User: The target is a DUF1330 domain-containing protein from the Bacteroidota/Chlorobiota group. What chemical problem does this site pose for a nanobody?

Model: Its helices and strands mix oily side chains with charged ones, so a binder must cover greasy surface without stranding polar groups away from water. Every structure and binding outcome here is predicted from modelled complexes, not measured.

User: Here are the sequences, numbered sequentially along each chain rather than by an antibody scheme.

Target: MKNYIITQFIFLNEGKEEDFLQYEEAVLPLLKNHNGLLRWRIRPDKENIIHPAGDEQPFEIHIVYFDSKDDFLAYKNDPERLKHTGLAESAVKKIILIESEGTNRNEK

Starting nanobody, our current lead: EVQLVESGGGVVQPGGSLRLSCAASGSIDGLDTFAWYRQAPGKQRELVALIFNNRALYSADSVKGRFTISRVNAKDTVYLQMNSLRPEDTALYYCYMENIANNLLGSYWGQGTLVTVSS

Predicted complex (target, then binder):
Amino acid sequence: MKNYIITQFIFLNEGKEEDFLQYEEAVLPLLKNHNGLLRWRIRPDKENIIHPAGDEQPFEIHIVYFDSKDDFLAYKNDPERLKHTGLAESAVKKIILIESEGTNRNEK
Amino acid sequence: EVQLVESGGGVVQPGGSLRLSCAASGSIDGLDTFAWYRQAPGKQRELVALIFNNRALYSADSVKGRFTISRVNAKDTVYLQMNSLRPEDTALYYCYMENIANNLLGSYWGQGTLVTVSS
Repeated sequence: MKNYIITQFIFLNEGKEEDFLQYEEAVLPLLKNHNGLLRWRIRPDKENIIHPAGDEQPFEIHIVYFDSKDDFLAYKNDPERLKHTGLAESAVKKIILIESEGTNRNEK
Repeated sequence: EVQLVESGGGVVQPGGSLRLSCAASGSIDGLDTFAWYRQAPGKQRELVALIFNNRALYSADSVKGRFTISRVNAKDTVYLQMNSLRPEDTALYYCYMENIANNLLGSYWGQGTLVTVSS
């Protein structure tokens, strides 16, 4: 199994948390249609961010595994995801996105 | 910073044609996902057509067979050919781009170009 990994640090406009959660409810279920797995969905508390590089803090951190980069691109270009961009535009200030290839280190 | 500028809107009779253009300026890194959206008065913005690189991936059922999204290879310009126009196609048309630049996922909108279909 190939591990193509997308890590996202998601920063929101103030007061837009509910709009973002509505967006996530619509688009995260689409991952399964593109061989994607939401491995980690983390909502950090401010006090638990020990070494921030600035005043901005992410609202959520997502780590998503895809079988391939082509699967990620298919998810990104899924029309059902793109129908909801208005919610994302309203809510999301920025996303820092890191793509990587993981070695499967599970000892299963 | 990417800036999107639409052009080609105007007033046209039913059954007529228009070609919309969207030019992207500035530095573009990462993948090129382009779309056209439209917003009629009092309605929500809707996805009309989608192209990734040079492959058209989607057209809304309401425009299928009448609208064609295209892109000239290696250019930062996207087109929407609109044929057999109907009064219900009247809307403000927006260009949209989504890409990855310097590990920053970017989404960009144009200001919109108005299409009016009336006799």

With lysine in place of Asn103, does the nanobody hold on more tightly?

Model: Seemingly not; its predicted grip loosens greatly. Asn103, in CDR3, makes a backbone hydrogen bond with target Leu97. The variant has no reliable placement, so contacts cannot explain the loss.

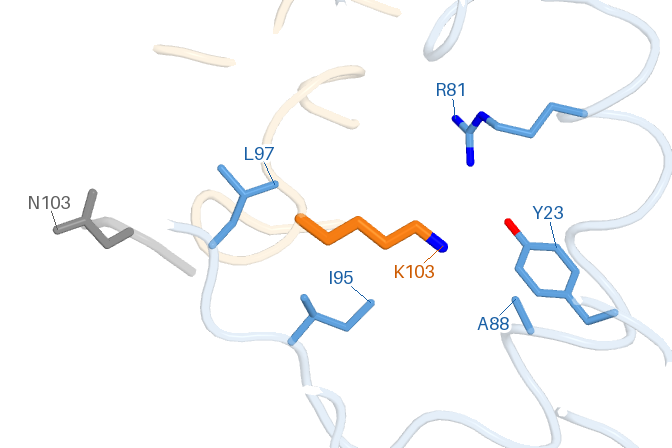
Lysine in place of Asn103, overlaid on the earlier pose near target Ile95 and Leu97, with the old side chain gray, the new one orange and target residues blue. Throughout, dashed lines are the polar contacts of just the one model drawn; some don't hold up in repeat predictions, and the text doesn't count them.

User: Is binding worse with isoleucine in place of Leu104?

Model: No, it is predicted to be better. This CDR3 residue keeps touching target Ile96 and now also meets Lys94. Isoleucine branches close to the backbone, which may suit lying along a strand. This becomes the current lead.

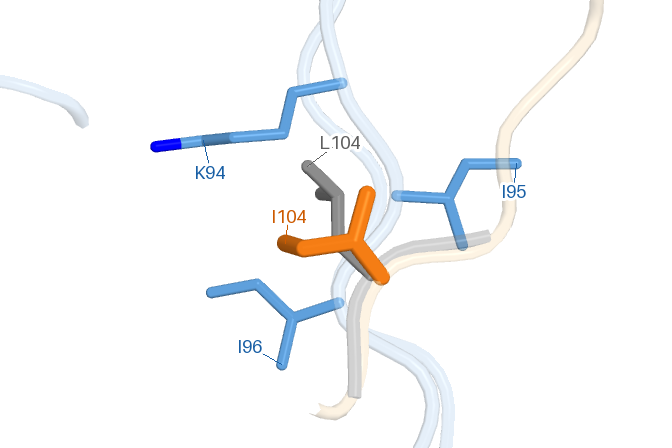
Isoleucine in place of Leu104, beside target Lys94 and Ile96.

User: Are serine in place of Ile100 and glutamine in place of Leu105 likely to hurt?

Model: Yes, the predicted damage is large. In CDR3, Ile100 rests against target Phe72, Lys76 and Leu97, whereas serine hydrogen-bonds to Asn77. Glutamine loses Leu105's backbone bond to target Ile95 and its contact with Ile95 and Leu97. Polar groups probably cover this oily patch poorly.

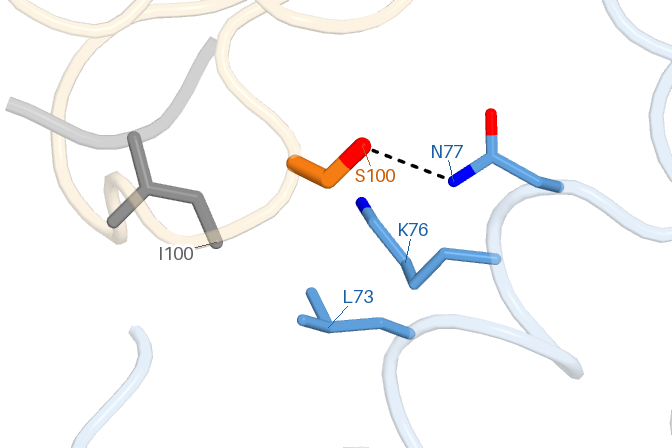
Serine in place of Ile100, with the old binder overlaid on the new pose, near target Lys76 and Asn77.

User: Compare the current lead with serine in place of Phe52 plus leucine in place of Glu98. Which binds more tightly?

Model: The lead, by a wide predicted margin. In CDR2, serine trades Phe52's contact with target Leu73 and Asn77 for a hydrogen bond to Asn77. In CDR3, leucine touches target Lys76 but cannot reproduce Glu98's salt bridges to Lys76 and Arg81. Either loss could matter.

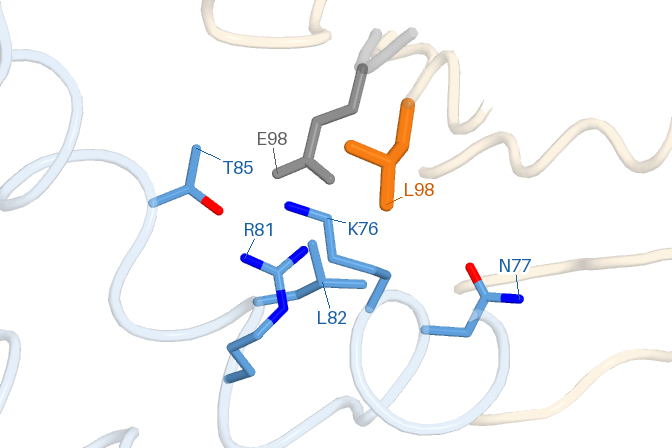
Leucine in place of Glu98, near target Lys76 and Arg81.

User: Do phenylalanine in place of Leu50 and leucine in place of Asn103 tighten the hold?

Model: Seemingly not; the modelled hold is far looser. Leu50, in CDR2, touches target Leu82, and the ring adds Asn77 and Pro79. Leu103 meets target Ile96 and Ile98 but loses the backbone bond to Leu97. The new contacts apparently fail to compensate.

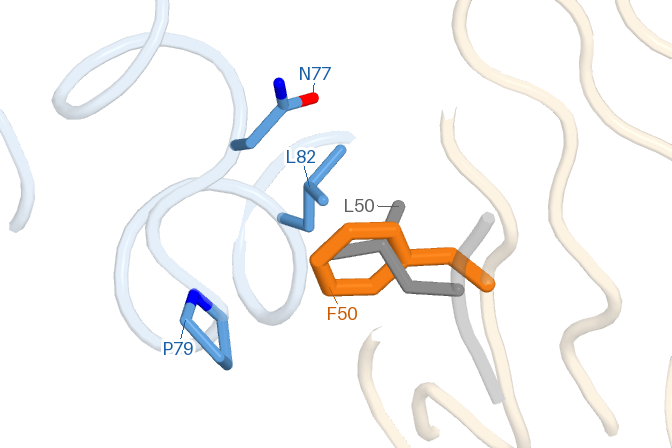
Phenylalanine in place of Leu50, near target Asn77, Pro79 and Leu82.

User: Is binding worse with tryptophan in place of Leu50, again with leucine in place of Asn103?

Model: Yes, far worse in the prediction. No dependable pose emerges. Tryptophan may be too bulky beside target Leu82, but the mutation at 103 could equally be responsible.

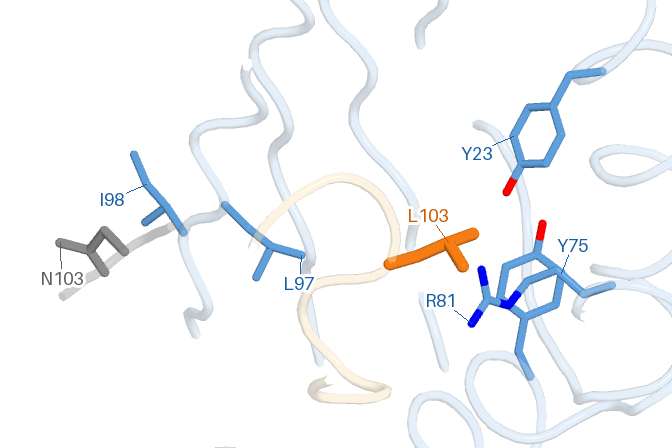
Leucine in place of Asn103, overlaid on the earlier pose near target Leu97 and Ile98.

User: Would serine in place of Gly30 and valine in place of Ile100 hurt?

Model: Yes, they are expected to. Position 30, in CDR1, has no lasting target contact either way. The shorter valine loses touch with target Phe72, Lys76 and Leu97, and the binder's Ile104 loses its contacts too. Reduced coverage is a possible cause.

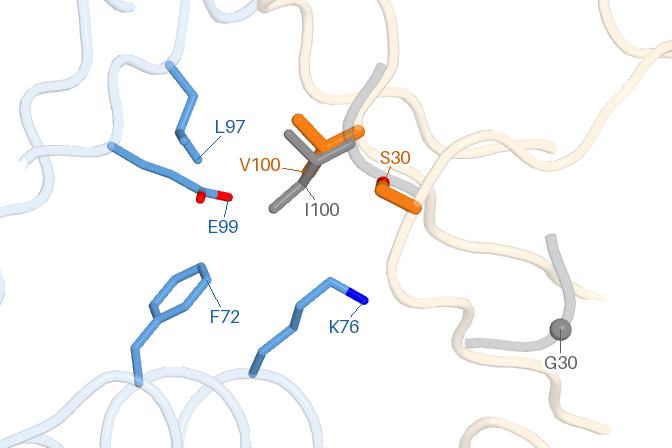
Valine in place of Ile100 and serine in place of Gly30, with target Phe72, Lys76 and Leu97.

User: Which binds more tightly, the current lead or methionine in place of Glu98?

Model: The lead is predicted to, by far. Methionine only grazes target Lys76, Asn77, Arg81 and Leu82, the salt bridges vanish and the pose shifts. This lone mutation suggests that the positive pair, Lys76 and Arg81, needs a negative partner.

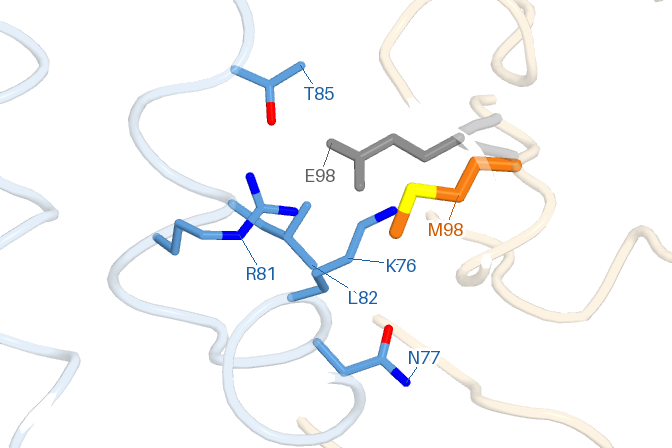
Methionine in place of Glu98, near target Lys76 and Arg81.

User: Does the grip tighten with tyrosine in place of Leu50 and arginine in place of Tyr58?

Model: Seemingly not; the computed grip weakens sharply. The original CDR2 residues lie against target Leu82 and Pro79, respectively. The variant cannot be placed with confidence, leaving the cause unresolved.

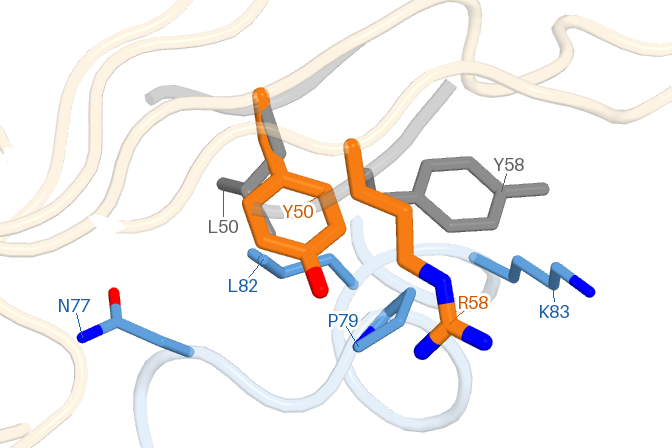
Tyrosine in place of Leu50 and arginine in place of Tyr58, overlaid on the earlier pose near target Pro79 and Leu82.

User: Is binding worse with serine in place of Tyr58 and leucine in place of Ile104?

Model: Yes, it is predicted to be much worse, again without a trustworthy pose. Leucine undoes the earlier gain beside target Lys94 and Ile96, and serine removes the ring covering Pro79. The starting design docks with Leu104, so losing the ring is a plausible contributor.

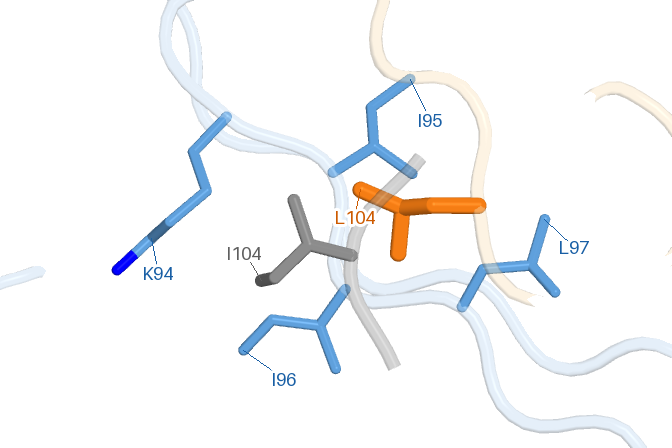
Leucine in place of Ile104, overlaid on the earlier pose near target Lys94 and Ile96.

User: Are asparagine in place of Leu50 and lysine in place of Tyr96 likely to do harm?

Model: Yes, severe harm is predicted. Asparagine exchanges oily contact with target Leu82 for a hydrogen bond to Asn77. In CDR3, lysine loses Tyr96's contact with target Thr85. The nanobody docks differently, perhaps because both supports are gone.

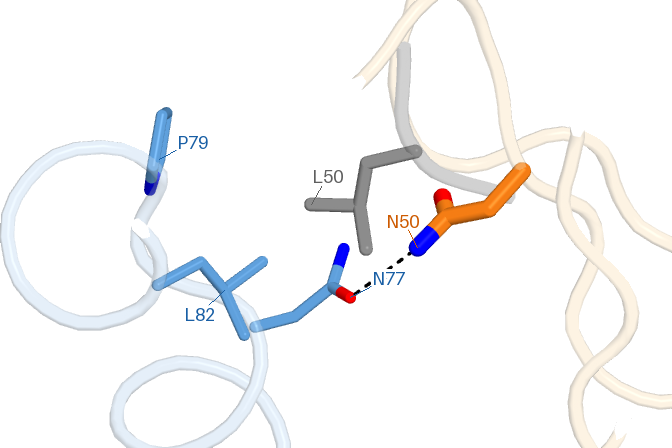
Asparagine in place of Leu50, near target Asn77 and Leu82.

User: Compare the current lead with tryptophan in place of Glu98 plus leucine in place of Asn103.

Model: The lead's modelled binding is much tighter. Tryptophan leans on target Lys76 without the salt bridges. This time Leu103 keeps the backbone bond to target Leu97 and touches Leu97 and Ile98, so the missing charge is the likelier cause.

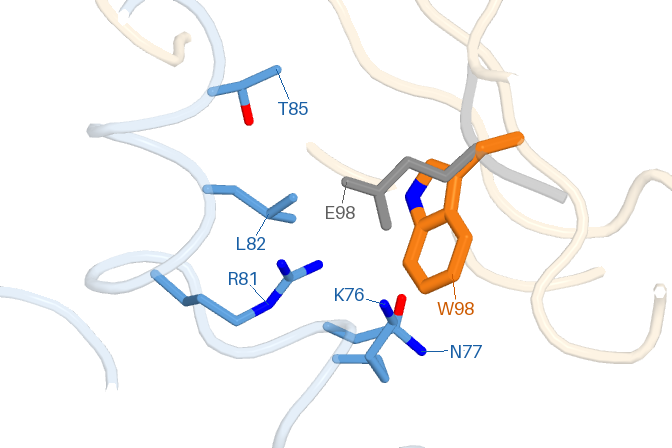
Tryptophan in place of Glu98, near target Lys76 and Arg81.

User: Do isoleucine in place of Glu98 and phenylalanine in place of Leu105 strengthen the hold?

Model: Seemingly not; the predicted hold is far weaker. Isoleucine merely brushes target Lys76 and Arg81. Phenylalanine meets target Phe72, Lys76 and Leu97 but lacks the backbone bond to Ile95. Losing the acid could be enough to explain this.

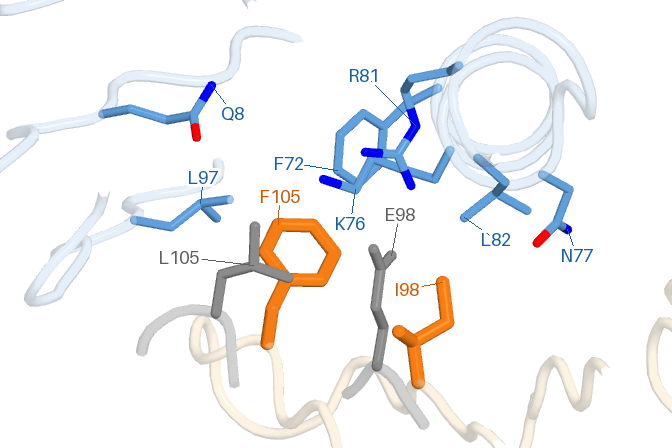
Isoleucine in place of Glu98 and phenylalanine in place of Leu105, with target Phe72, Lys76, Arg81 and Leu97.

User: Is binding worse with phenylalanine in place of Leu105 and arginine in place of Ser107?

Model: No, the prediction is better. With Glu98 present, Phe105 preserves leucine's backbone bond to target Ile95 and its contact with Ile95 and Leu97. Ser107, in CDR3, has no steady partner, whereas arginine hydrogen-bonds to target Tyr23 and touches Ala88, despite the like charge of Arg81 nearby. Its reach may help, though neither mutation is tested alone. Both enter the current lead.

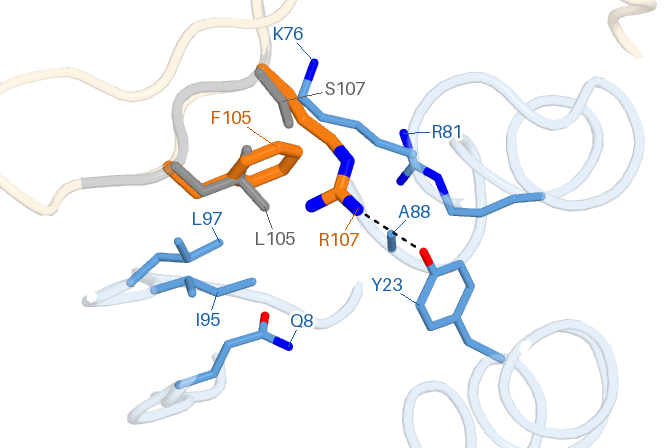
Phenylalanine in place of Leu105 and arginine in place of Ser107, with target Tyr23, Arg81, Ala88, Ile95 and Leu97.

User: Would arginine in place of Asn53 and valine in place of Ile100 hurt?

Model: No, predicted binding stays about the same, so the lead stands. Position 53, in CDR2, goes from no steady contact to skimming target Leu73. Valine keeps target Leu97 but loses Phe72 and Lys76. Its effect apparently depends on the accompanying residues.

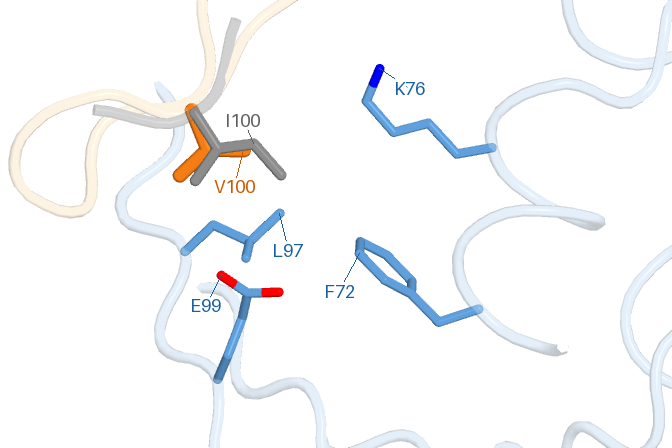
Valine in place of Ile100, near target Phe72, Lys76 and Leu97.

User: Which binds more tightly, the current lead or glutamate in place of Leu31?

Model: Neither; the predictions look equivalent. This previously unengaged CDR1 position gains a salt bridge to target Lys69, while the binder's Arg107 loses its bond to target Tyr23. The changes may offset each other, and the lead stays.

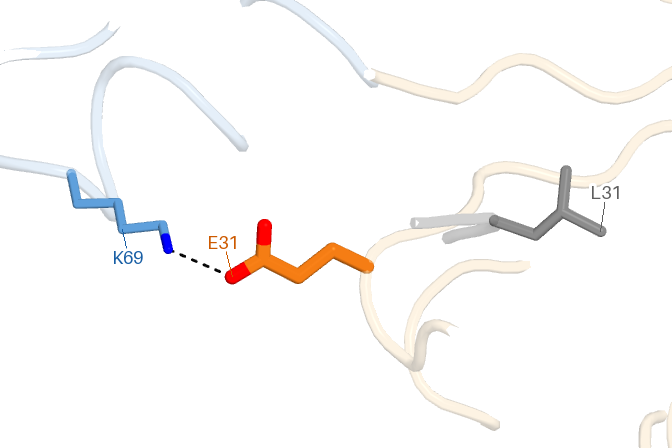
Glutamate in place of Leu31, with the old binder overlaid on the new pose, near target Lys69.

User: Does serine in place of Asp29 tighten the grip?

Model: Seemingly not; the modelled grip stays similar, and the lead is unchanged. Neither residue at this CDR1 position engages the target steadily, which probably explains the tolerance.

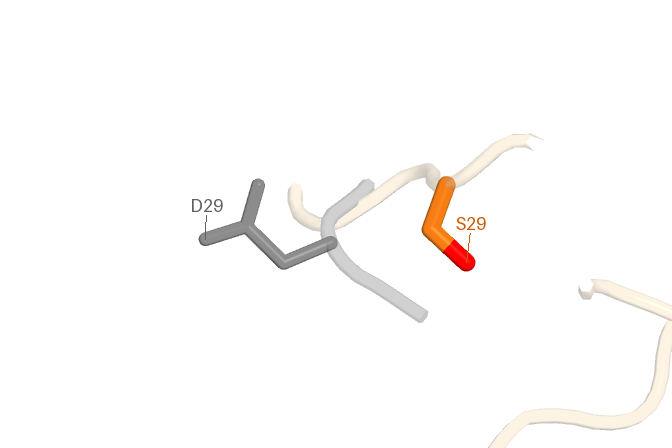
Serine in place of Asp29, with the old binder overlaid on the new pose and no target residue close enough to draw.

User: Is binding worse with proline in place of Ala56?

Model: No, it is predicted to be equivalent, so the lead remains. This CDR2 position has no lasting target contact before or after, and the loop appears to accept proline's rigidity.

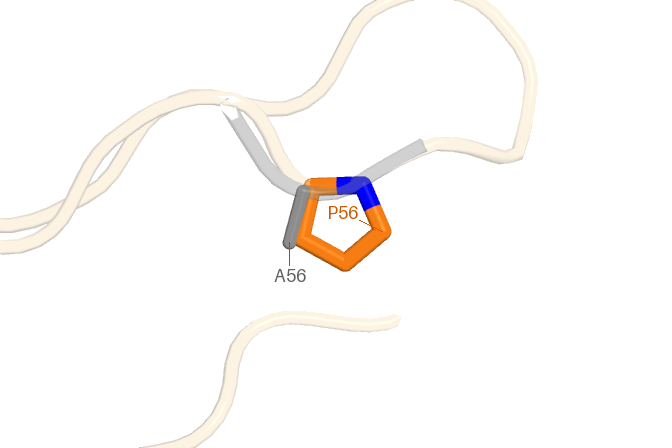
Proline in place of Ala56, with no target residue close enough to draw.

User: Are tyrosine in place of Phe105 and isoleucine in place of Arg107 likely to hurt?

Model: Yes, weaker binding is expected. Tyrosine keeps the strand contacts and adds a hydrogen bond to target Arg81, but isoleucine loses arginine's contacts with target Tyr23 and Ala88. The binder's Tyr37 also loses its bond to target Thr85. These losses may outweigh the gain.

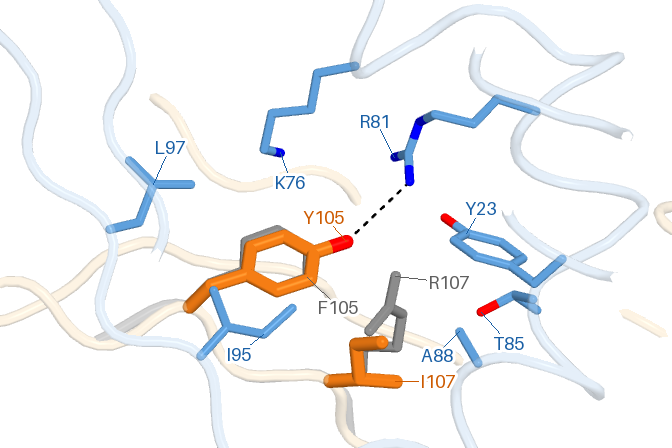
Tyrosine in place of Phe105 and isoleucine in place of Arg107, with target Tyr23, Arg81, Ala88 and Ile95.

User: Which design comes out best, and what does this target want?

Model: The lead carrying Ile104, Phe105 and Arg107, predicted to bind far better than the start, with a confidently modelled interface: EVQLVESGGGVVQPGGSLRLSCAASGSIDGLDTFAWYRQAPGKQRELVALIFNNRALYSADSVKGRFTISRVNAKDTVYLQMNSLRPEDTALYYCYMENIANNIFGRYWGQGTLVTVSS

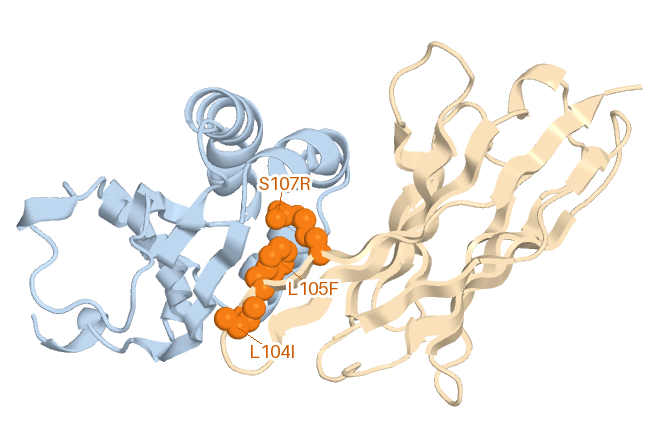
The whole final complex, with the target pale blue, the binder pale orange and the side chains that differ from the start as orange spheres.

The predictions favor an acid at binder position 98, facing target Lys76 and Arg81. They also favor CDR3 running along the target's strand, with backbone bonds from Asn103 and Phe105, hydrophobic side chains at 100, 104 and 105, and arginine at 107 reaching target Tyr23.

Against the target's helical face, they favor keeping the binder's Leu50, Phe52, Tyr58 and Tyr96, though these are only changed alongside other mutations. The binder's Thr33, Tyr37 and Trp109 supply hydrogen bonds but go untested, while its positions 29, 31 and 56 tolerate the changes tried.

The predictions argue against an oily residue at binder position 98, lysine at 103, and trading hydrophobic coverage for an isolated hydrogen bond.